Substitutions in a minibinder against Porphyromonas gingivalis lumazine synthase

The starting design is a helical minibinder of 81 residues that rests its second and third helices against 6,7-dimethyl-8-ribityllumazine synthase from Porphyromonas gingivalis. All structures and effects on binding described here are computed predictions, not laboratory measurements.

Target sequence: MATAYHNLSDYDYESVPCGKDLRIGIAVAEWNHNITEPLMKGAIDTLLEHGVSADNIIVQHVPGTFELTYASAYLAEQHEVDAVIAIGCVVRGDTPHFDYICQGVTQGITQLNVDGFVPVIFGVLTTETMLQAEERAGGKHGNKGTEAAVTALKMAGLERI

Starting design: MSDREILREILSSAEALYDAAVANGVAPRRINQLLSIISQARRYLEEGASSSEVARFQRFFDRLQRMVEREMAELRAAAQQ

Predicted starting complex, target first:
């Protein structure tokens, strides 16, 4: 759902494949926990709503967004998952660290998808301010985690159609 | 095909793929994954598995098999250059 939507939680419910029998991995960064936990909750709630069993949602916490690439690869290979959702939040500070982390995680997740073992969904917020992140983690612009879960179900479902 | 027949086919295929992968010099990470698959298939056959577990296991093995076969093809192509 990479469209010009104004709300991340607004999606075509009927277009989402049933998640019954799917196993979904979630790699979630602890850095910016006040953002990543609501993102993770949005993703989990959406997966459950679409039929994924709680026992088939495998969560792995990592310290920061950069570690998401490692955790996503591990989940993909070691937990019999059909897709992985990588959840993180990077807010710009007063050093170039923001750009390096954003580029690094993007390149890492891209490479995992090029390798093609299972889909890895980019549920990482990269924002100029904490308020912008809050607005997309269950605030006025919806929940990026919800959008990521919908994407994960659609990507896992490509093999089943 | 019954779930037990599916598991037996996965086990047989994984064992054959393991032998070919070792002979062709496939990366240790993939070899270890094949060993894990073989071990898990044996556990499922011995202890039982739900149809949902078998279906998930089959999808995982099919993905791993494609990855290993692709690597072997690449290794053979590189050896011919």
């Amino acid at each position: 759902m990479a469209t010009a939507y104004h709300n991340l939680s607004d999606y075509d419910y009927e277009s989402v494949p049933c998640g019954k029998d799917l196993r979904i991995g979630i790699a979630v960064a602890e850095w910016n926990h006040n953002i990543t936990e609501p993102l993770m909750k949005g993703a989990i709630d959406t997966l459950l709503e679409h039929g994924v069993s709680a026992d088939n949602i495998i969560v792995q916490h990592v310290p920061g967004t950069f570690e998401l690439t490692y955790a996503s690869a591990y989940l993909a290979e070691q937990h019999e998952v059909d897709a992985v959702i990588a959840i993180g939040c990077v807010v710009r500070g007063d050093t170039p660290h923001f750009d390096y982390i954003c580029q690094g995680v993007t390149q890492g997740i891209t490479q995992l998808n090029v390798d093609g073992f299972v889909p890895v969904i980019f549920g990482v917020l990269t924002t100029e301010t904490m308020l912008q992140a809050e607005e997309r983690a269950g605030g006025k612009h919806g929940n990026k985690g919800t959008e990521a879960a919908v994407t994960a179900l659609k990507m896992a479902g490509l093999e089943r159609i | 095909m019954s779930d037990r027949e599916i598991l037996r086919e996965i086990l047989s295929s994984a064992e054959a793929l393991y032998d070919a992968a070792v002979a062709n010099g496939v990366a240790p990470r993939r070899i270890n994954q094949l060993l894990s698959i073989i071990s898990q298939a044996r556990r499922y056959l011995e202890e039982g598995a739900s149809s949902s577990e078998v279906a998930r296991f089959q999808r995982f093995f099919d993905r791993l098999q494609r990855m290993v076969e692709r690597e072997m093809a690449e290794l053979r192509a590189a050896a011919q250059q």

On binder helix 2, Arg29 and Arg30 form salt bridges with Glu77 of a target helix. Helix 3 lies mostly across target loops: its Ser52 hydrogen-bonds to Asp21, its Arg56 pairs with Glu80, and its Arg59 and Arg63 pair with Asp82. Binder Phe60, Arg63 and Met67 gather around target Phe117. Each design is compared with the reference, the best so far, which is initially this one.

The first design changes methionine 67 to lysine and is predicted to bind more weakly than the reference. Met67, on helix 3, lies against target Phe117, whereas the lysine variant cannot be placed reliably. A charged amine probably suits this aromatic surface less well than a nonpolar side chain.

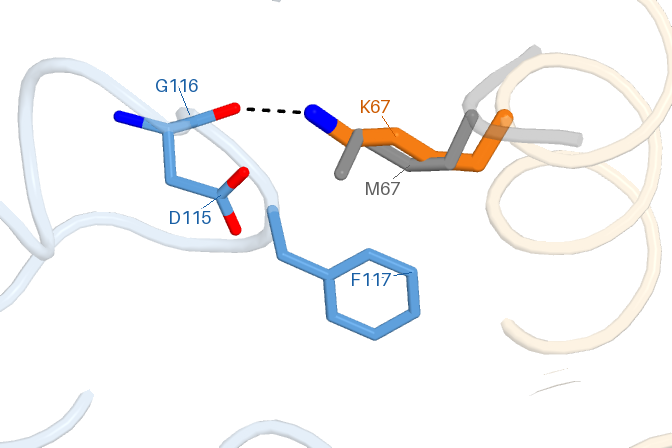
Methionine 67 (gray) to lysine (orange), with target Asp115, Gly116 and Phe117 in blue. These views use one predicted model apiece and draw its polar contacts as dashes; a bond that most other predictions lack is treated as absent in the text.

The computed verdict on tyrosine 44 to arginine, phenylalanine 60 to histidine and phenylalanine 61 to tyrosine is improved binding. On helix 2, Tyr44 only grazes target Glu80, while Arg44 forms a salt bridge with it. On helix 3, His60 keeps the old ring's packing against target Glu77, Glu80 and Phe117 and adds a hydrogen bond to the Glu77 backbone. Position 61 has no consistent contact either way, and binder Arg56 stops packing against target Glu80. The new polar contacts plausibly explain the gain, though their shares cannot be separated. All three substitutions are carried forward.

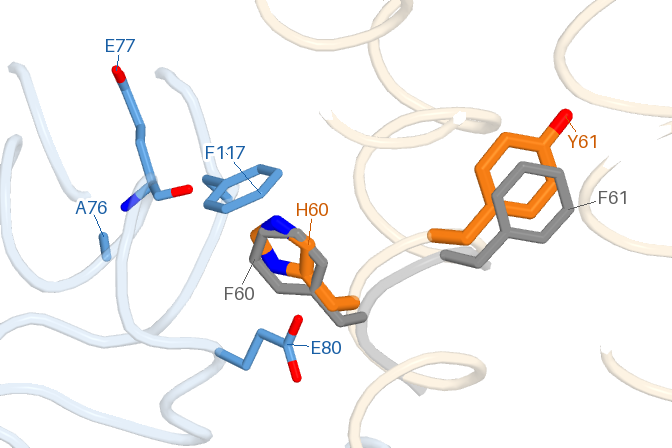
Phenylalanine 60 to histidine and phenylalanine 61 to tyrosine, with target Ala76, Glu77, Glu80 and Phe117.

For arginine 44 back to tyrosine with arginine 70 to serine, the computation gives weaker binding. The salt bridge to target Glu80 disappears, as does a hydrogen bond from Arg70, on helix 3, to the backbone of target Asp115. Either loss could be responsible, and renewed packing of binder Arg56 against Glu80 apparently does not compensate.

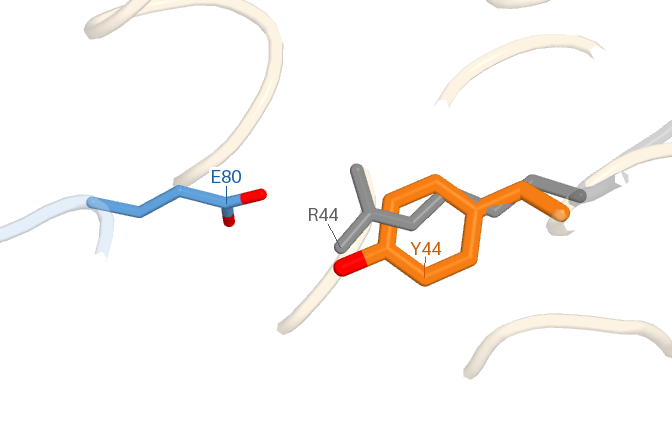
Arginine 44 to tyrosine, with target Glu80.

Changing arginine 56 to tyrosine, arginine 63 to leucine and arginine 70 to asparagine leaves the modelled hold on the target far looser. In the reference, Arg63 bridges to target Asp82 and Glu159, hydrogen-bonds to the Val81 backbone and rests on Phe117 and Val118. Leucine could supply only the nonpolar part of this. The hydrogen bonds from binder Arg56 and Arg70 to target Asn56 and Asp115 are also at risk, but no dependable pose emerges to show what survives.

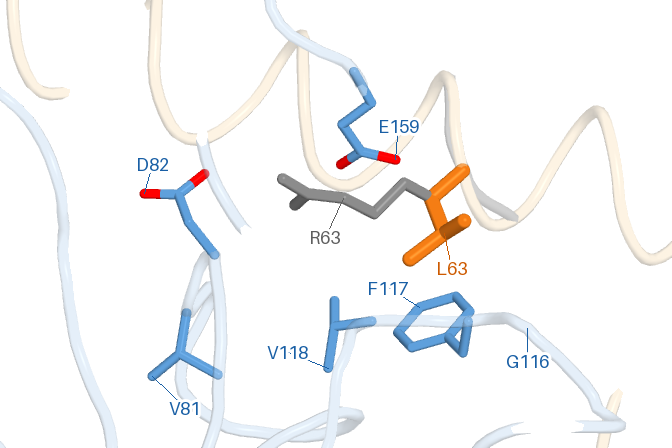
Arginine 63 to leucine, laid onto the reference pose, with target Val81, Asp82, Phe117, Val118 and Glu159.

In silico, affinity declines with arginine 56 to histidine and arginine 66 to histidine, both on helix 3. His56 still leans on target Arg23 but hydrogen-bonds to the target's Asp21 backbone instead of its Asn56. His66 gives up a salt bridge to target Glu159, and binder Arg63 loses its own. Shorter and mostly uncharged, histidine seems a poor replacement beside these acidic groups.

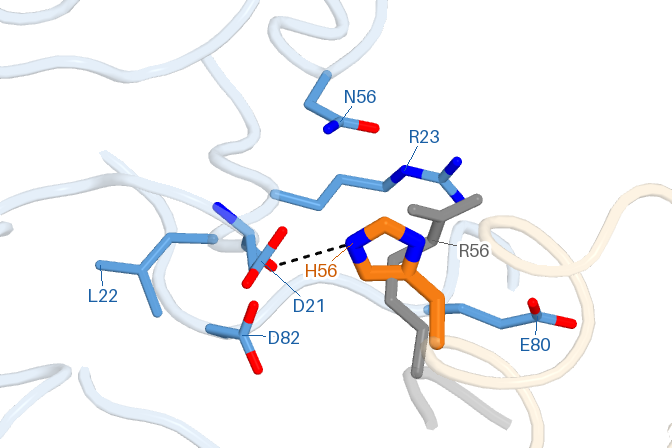
Arginine 56 to histidine, with target Asp21, Arg23, Asn56 and Glu80.

The design with arginine 30 to leucine and glutamate 53 to aspartate is expected to bind more weakly than the reference. Arg30 by now only brushes target Glu77, and leucine makes no lasting contact. Glu53 on helix 3 has no regular partner, but Asp53 brings its negative charge near target Glu80. Repulsion may contribute, as may the loss of binder His60's hydrogen bond to the Glu77 backbone.

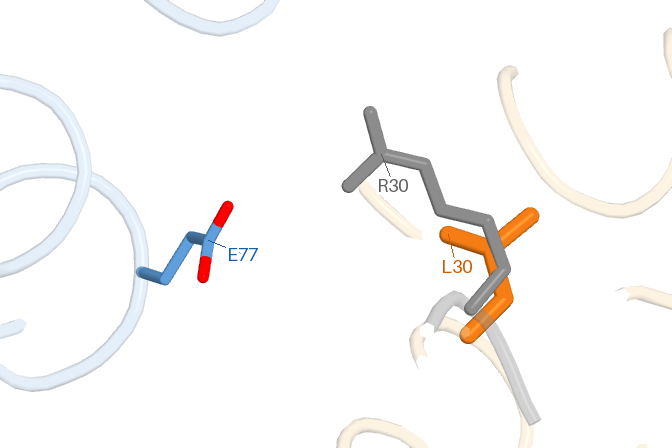
Arginine 30 to leucine, with target Glu77.

The predicted verdict on arginine 59 to histidine is reduced binding. Arg59 forms a salt bridge with target Asp82 and a hydrogen bond to the Asp21 backbone, whereas histidine scarcely reaches target Asp82 and Arg160. Elsewhere in the binder, Arg70 loses its hydrogen bond, while Arg56 and Leu64 gain packing. This single substitution suggests that the target loops favor arginine's length and charge here.

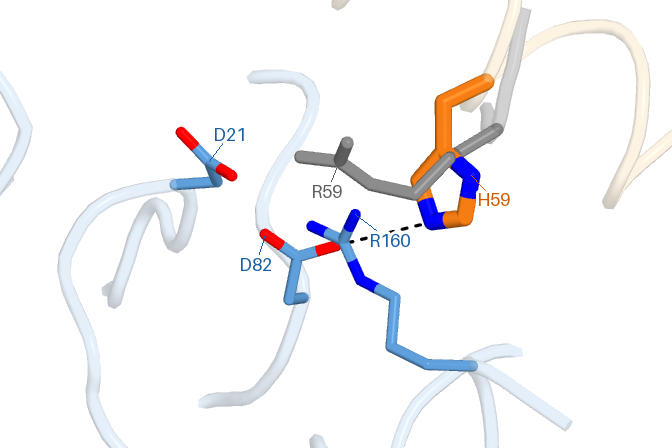
Arginine 59 to histidine, with target Asp21, Asp82 and Arg160.

Much weaker binding is computed for phenylalanine 57 to arginine with arginine 63 to tyrosine, and the complex has no trustworthy arrangement. Phe57 on helix 3 has only marginal contact with target Glu80, so the loss of Arg63's salt bridges, which tyrosine cannot form, is the likelier cause. An effect of Arg57 cannot be excluded.

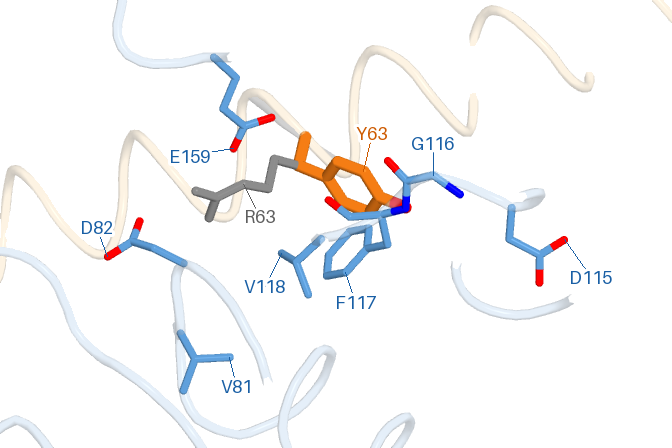
Arginine 63 to tyrosine, laid onto the reference pose, with target Val81, Asp82, Phe117 and Glu159.

Changing glutamate 74 to glutamine leaves the predicted hold about as it was. Neither side chain consistently reaches the target from this late part of helix 3, so the charge appears to matter little. The reference keeps glutamate.

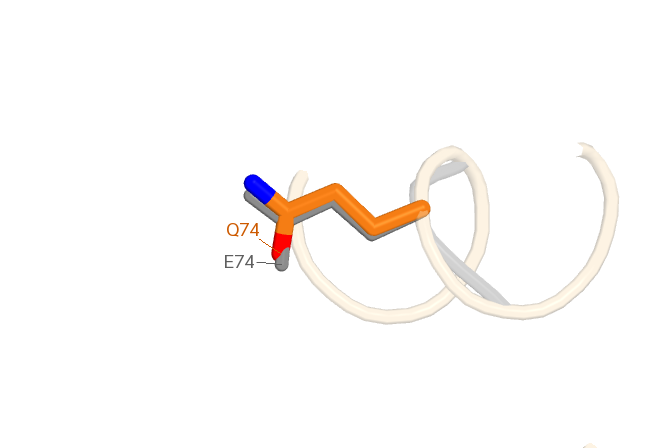
Glutamate 74 to glutamine, with no target residue near enough to draw.

With arginine 44 to lysine and phenylalanine 57 to histidine, modelled affinity falls sharply. Lys44 preserves the salt bridge to target Glu80, and His57 packs against and hydrogen-bonds to that residue, which Phe57 hardly met. Binder Arg30 and Gln40 also gain contacts. However, His60 loses its packing and hydrogen bond with target Glu77, and Arg63 its bond to the target's Val81 backbone. Helix 3 may sit less well, but the contacts do not readily explain so large a drop.

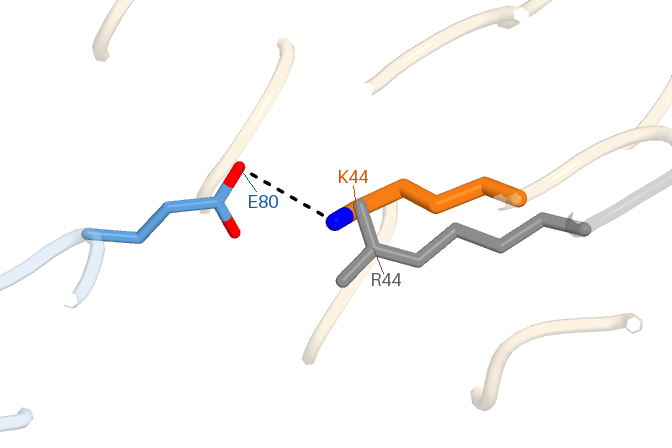
Arginine 44 to lysine, with target Glu80.

The design with glutamine 33 to leucine and leucine 35 to glycine, both on helix 2, is predicted to bind more tightly than the reference. Leu33 lies against target Glu77 as glutamine did, and position 35 has no stable contact before or after. The new packing is elsewhere, with binder Arg63 against target Asp82 and binder Leu64 against target Phe117. A subtle reseating is possible, though neither substitution can be credited alone. Both enter the reference.

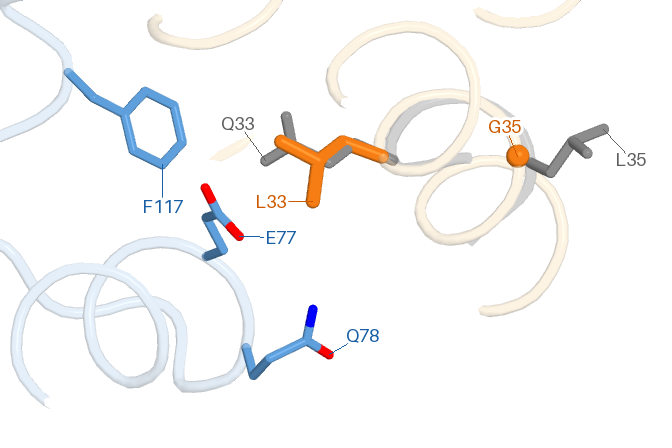
Glutamine 33 to leucine and leucine 35 to glycine, with target Glu77, Gln78 and Phe117.

The computed verdict on arginine 63 to tyrosine, arginine 66 to lysine and arginine 70 to asparagine is greatly reduced binding. In this reference Arg66 only skims target Glu159, and Arg70 bonds to the target's Asp115 backbone. The variant's placement is uncertain, but suspicion again falls mainly on removing Arg63, with its network around target Asp82 and Phe117.

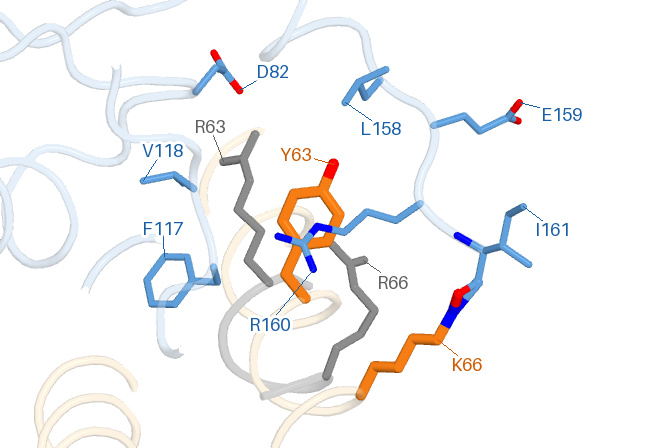
Arginine 63 to tyrosine and arginine 66 to lysine, with target Asp82, Phe117, Val118 and Glu159.

For arginine 29 to lysine, leucine 33 to lysine and arginine 56 to glycine, the computation gives far weaker binding and no reliable pose. Arg29 and Leu33 both engage target Glu77 in the reference, and lysines may not reproduce their fit despite the complementary charge. Glycine removes the side chain that rests on target Arg23 and could also destabilize helix 3.

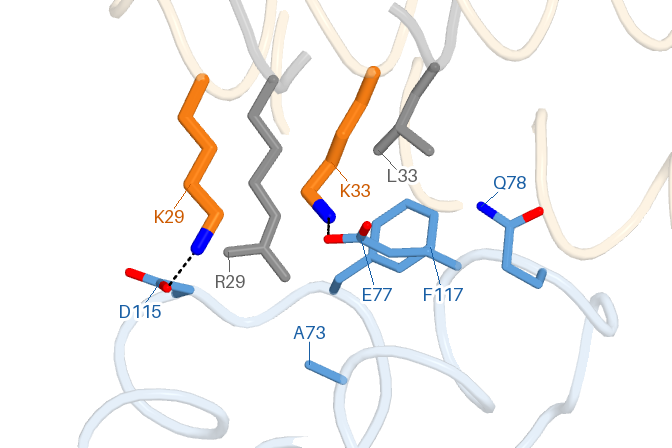
Leucine 33 to lysine and arginine 29 to lysine, with target Ala73, Glu77 and Gln78.

Changing arginine 29 to asparagine and arginine 44 to valine leaves the expected hold far looser, with no well-defined binding mode. The arginines tie helix 2 to target Glu77 and Glu80, respectively. Short, neutral side chains can form neither salt bridge, which probably leaves that helix poorly anchored.

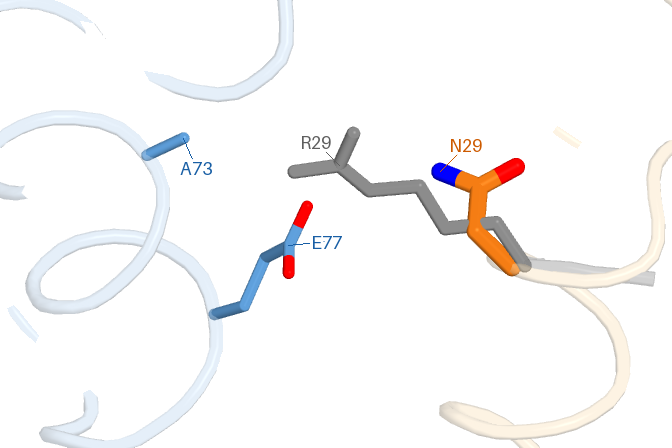
Arginine 29 to asparagine, laid onto the reference pose, with target Ala73 and Glu77.

In silico, serine 36 to glutamine improves affinity over the reference. Ser36 on helix 2 has no persistent contact, whereas Gln36 hydrogen-bonds to Gln78 on the target helix. The longer polar side chain appears to span a gap that serine cannot, and it is kept.

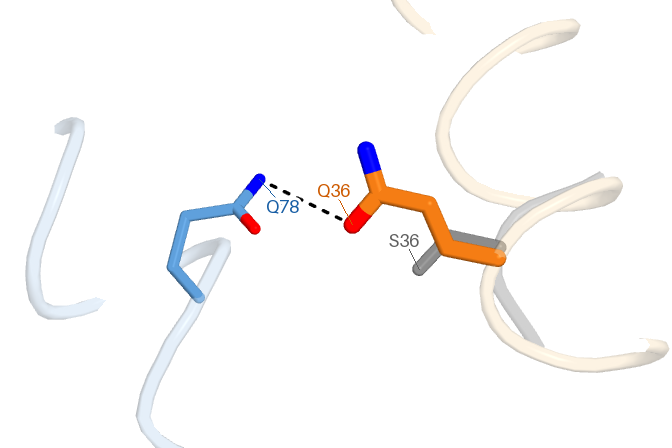
Serine 36 to glutamine, with target Gln78.

This design is the best overall, with a confidently modelled interface and much better predicted binding than the start. It carries Leu33, Gly35, Gln36, Arg44, His60 and Tyr61.

Final design: MSDREILREILSSAEALYDAAVANGVAPRRINLLGQIISQARRRLEEGASSSEVARFQRHYDRLQRMVEREMAELRAAAQQ

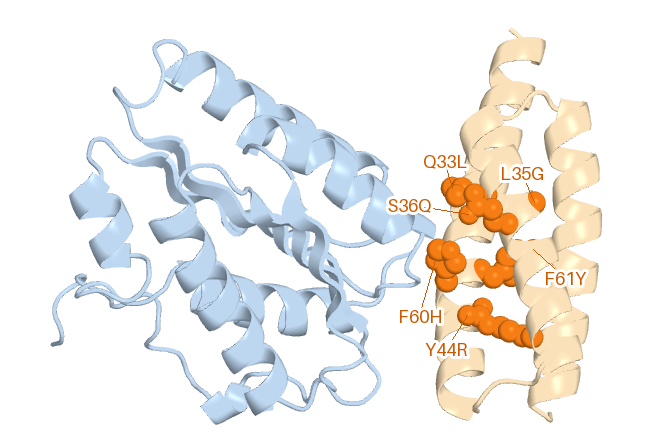
The final complex, with the target pale blue, the binder pale orange and the side chains that differ from the start as orange spheres.

The predictions favor a binder that meets this acidic surface with long, positive side chains: Arg29 for target Glu77, Arg44 for target Glu80, and Arg59 and Arg63 for target Asp82. Arg63 appears central, since every design lacking it fares far worse, although it is never changed alone. Target Phe117 is best served by nonpolar neighbors such as binder Leu64 and Met67, and binder Leu33 fits against target Glu77. Hydrogen-bonding side chains of suitable reach complete the interface, with Gln36 meeting target Gln78, His60 the target's Glu77 backbone, and Arg56 target Asn56.

The predictions disfavor shortening or neutralizing the interface arginines, placing lysine beside target Phe117 and, more tentatively, bringing an acid near target Glu80. They also suggest that added contacts are worth little if they come at the expense of the hydrogen bonds from binder His60 and Arg63 to the target backbone.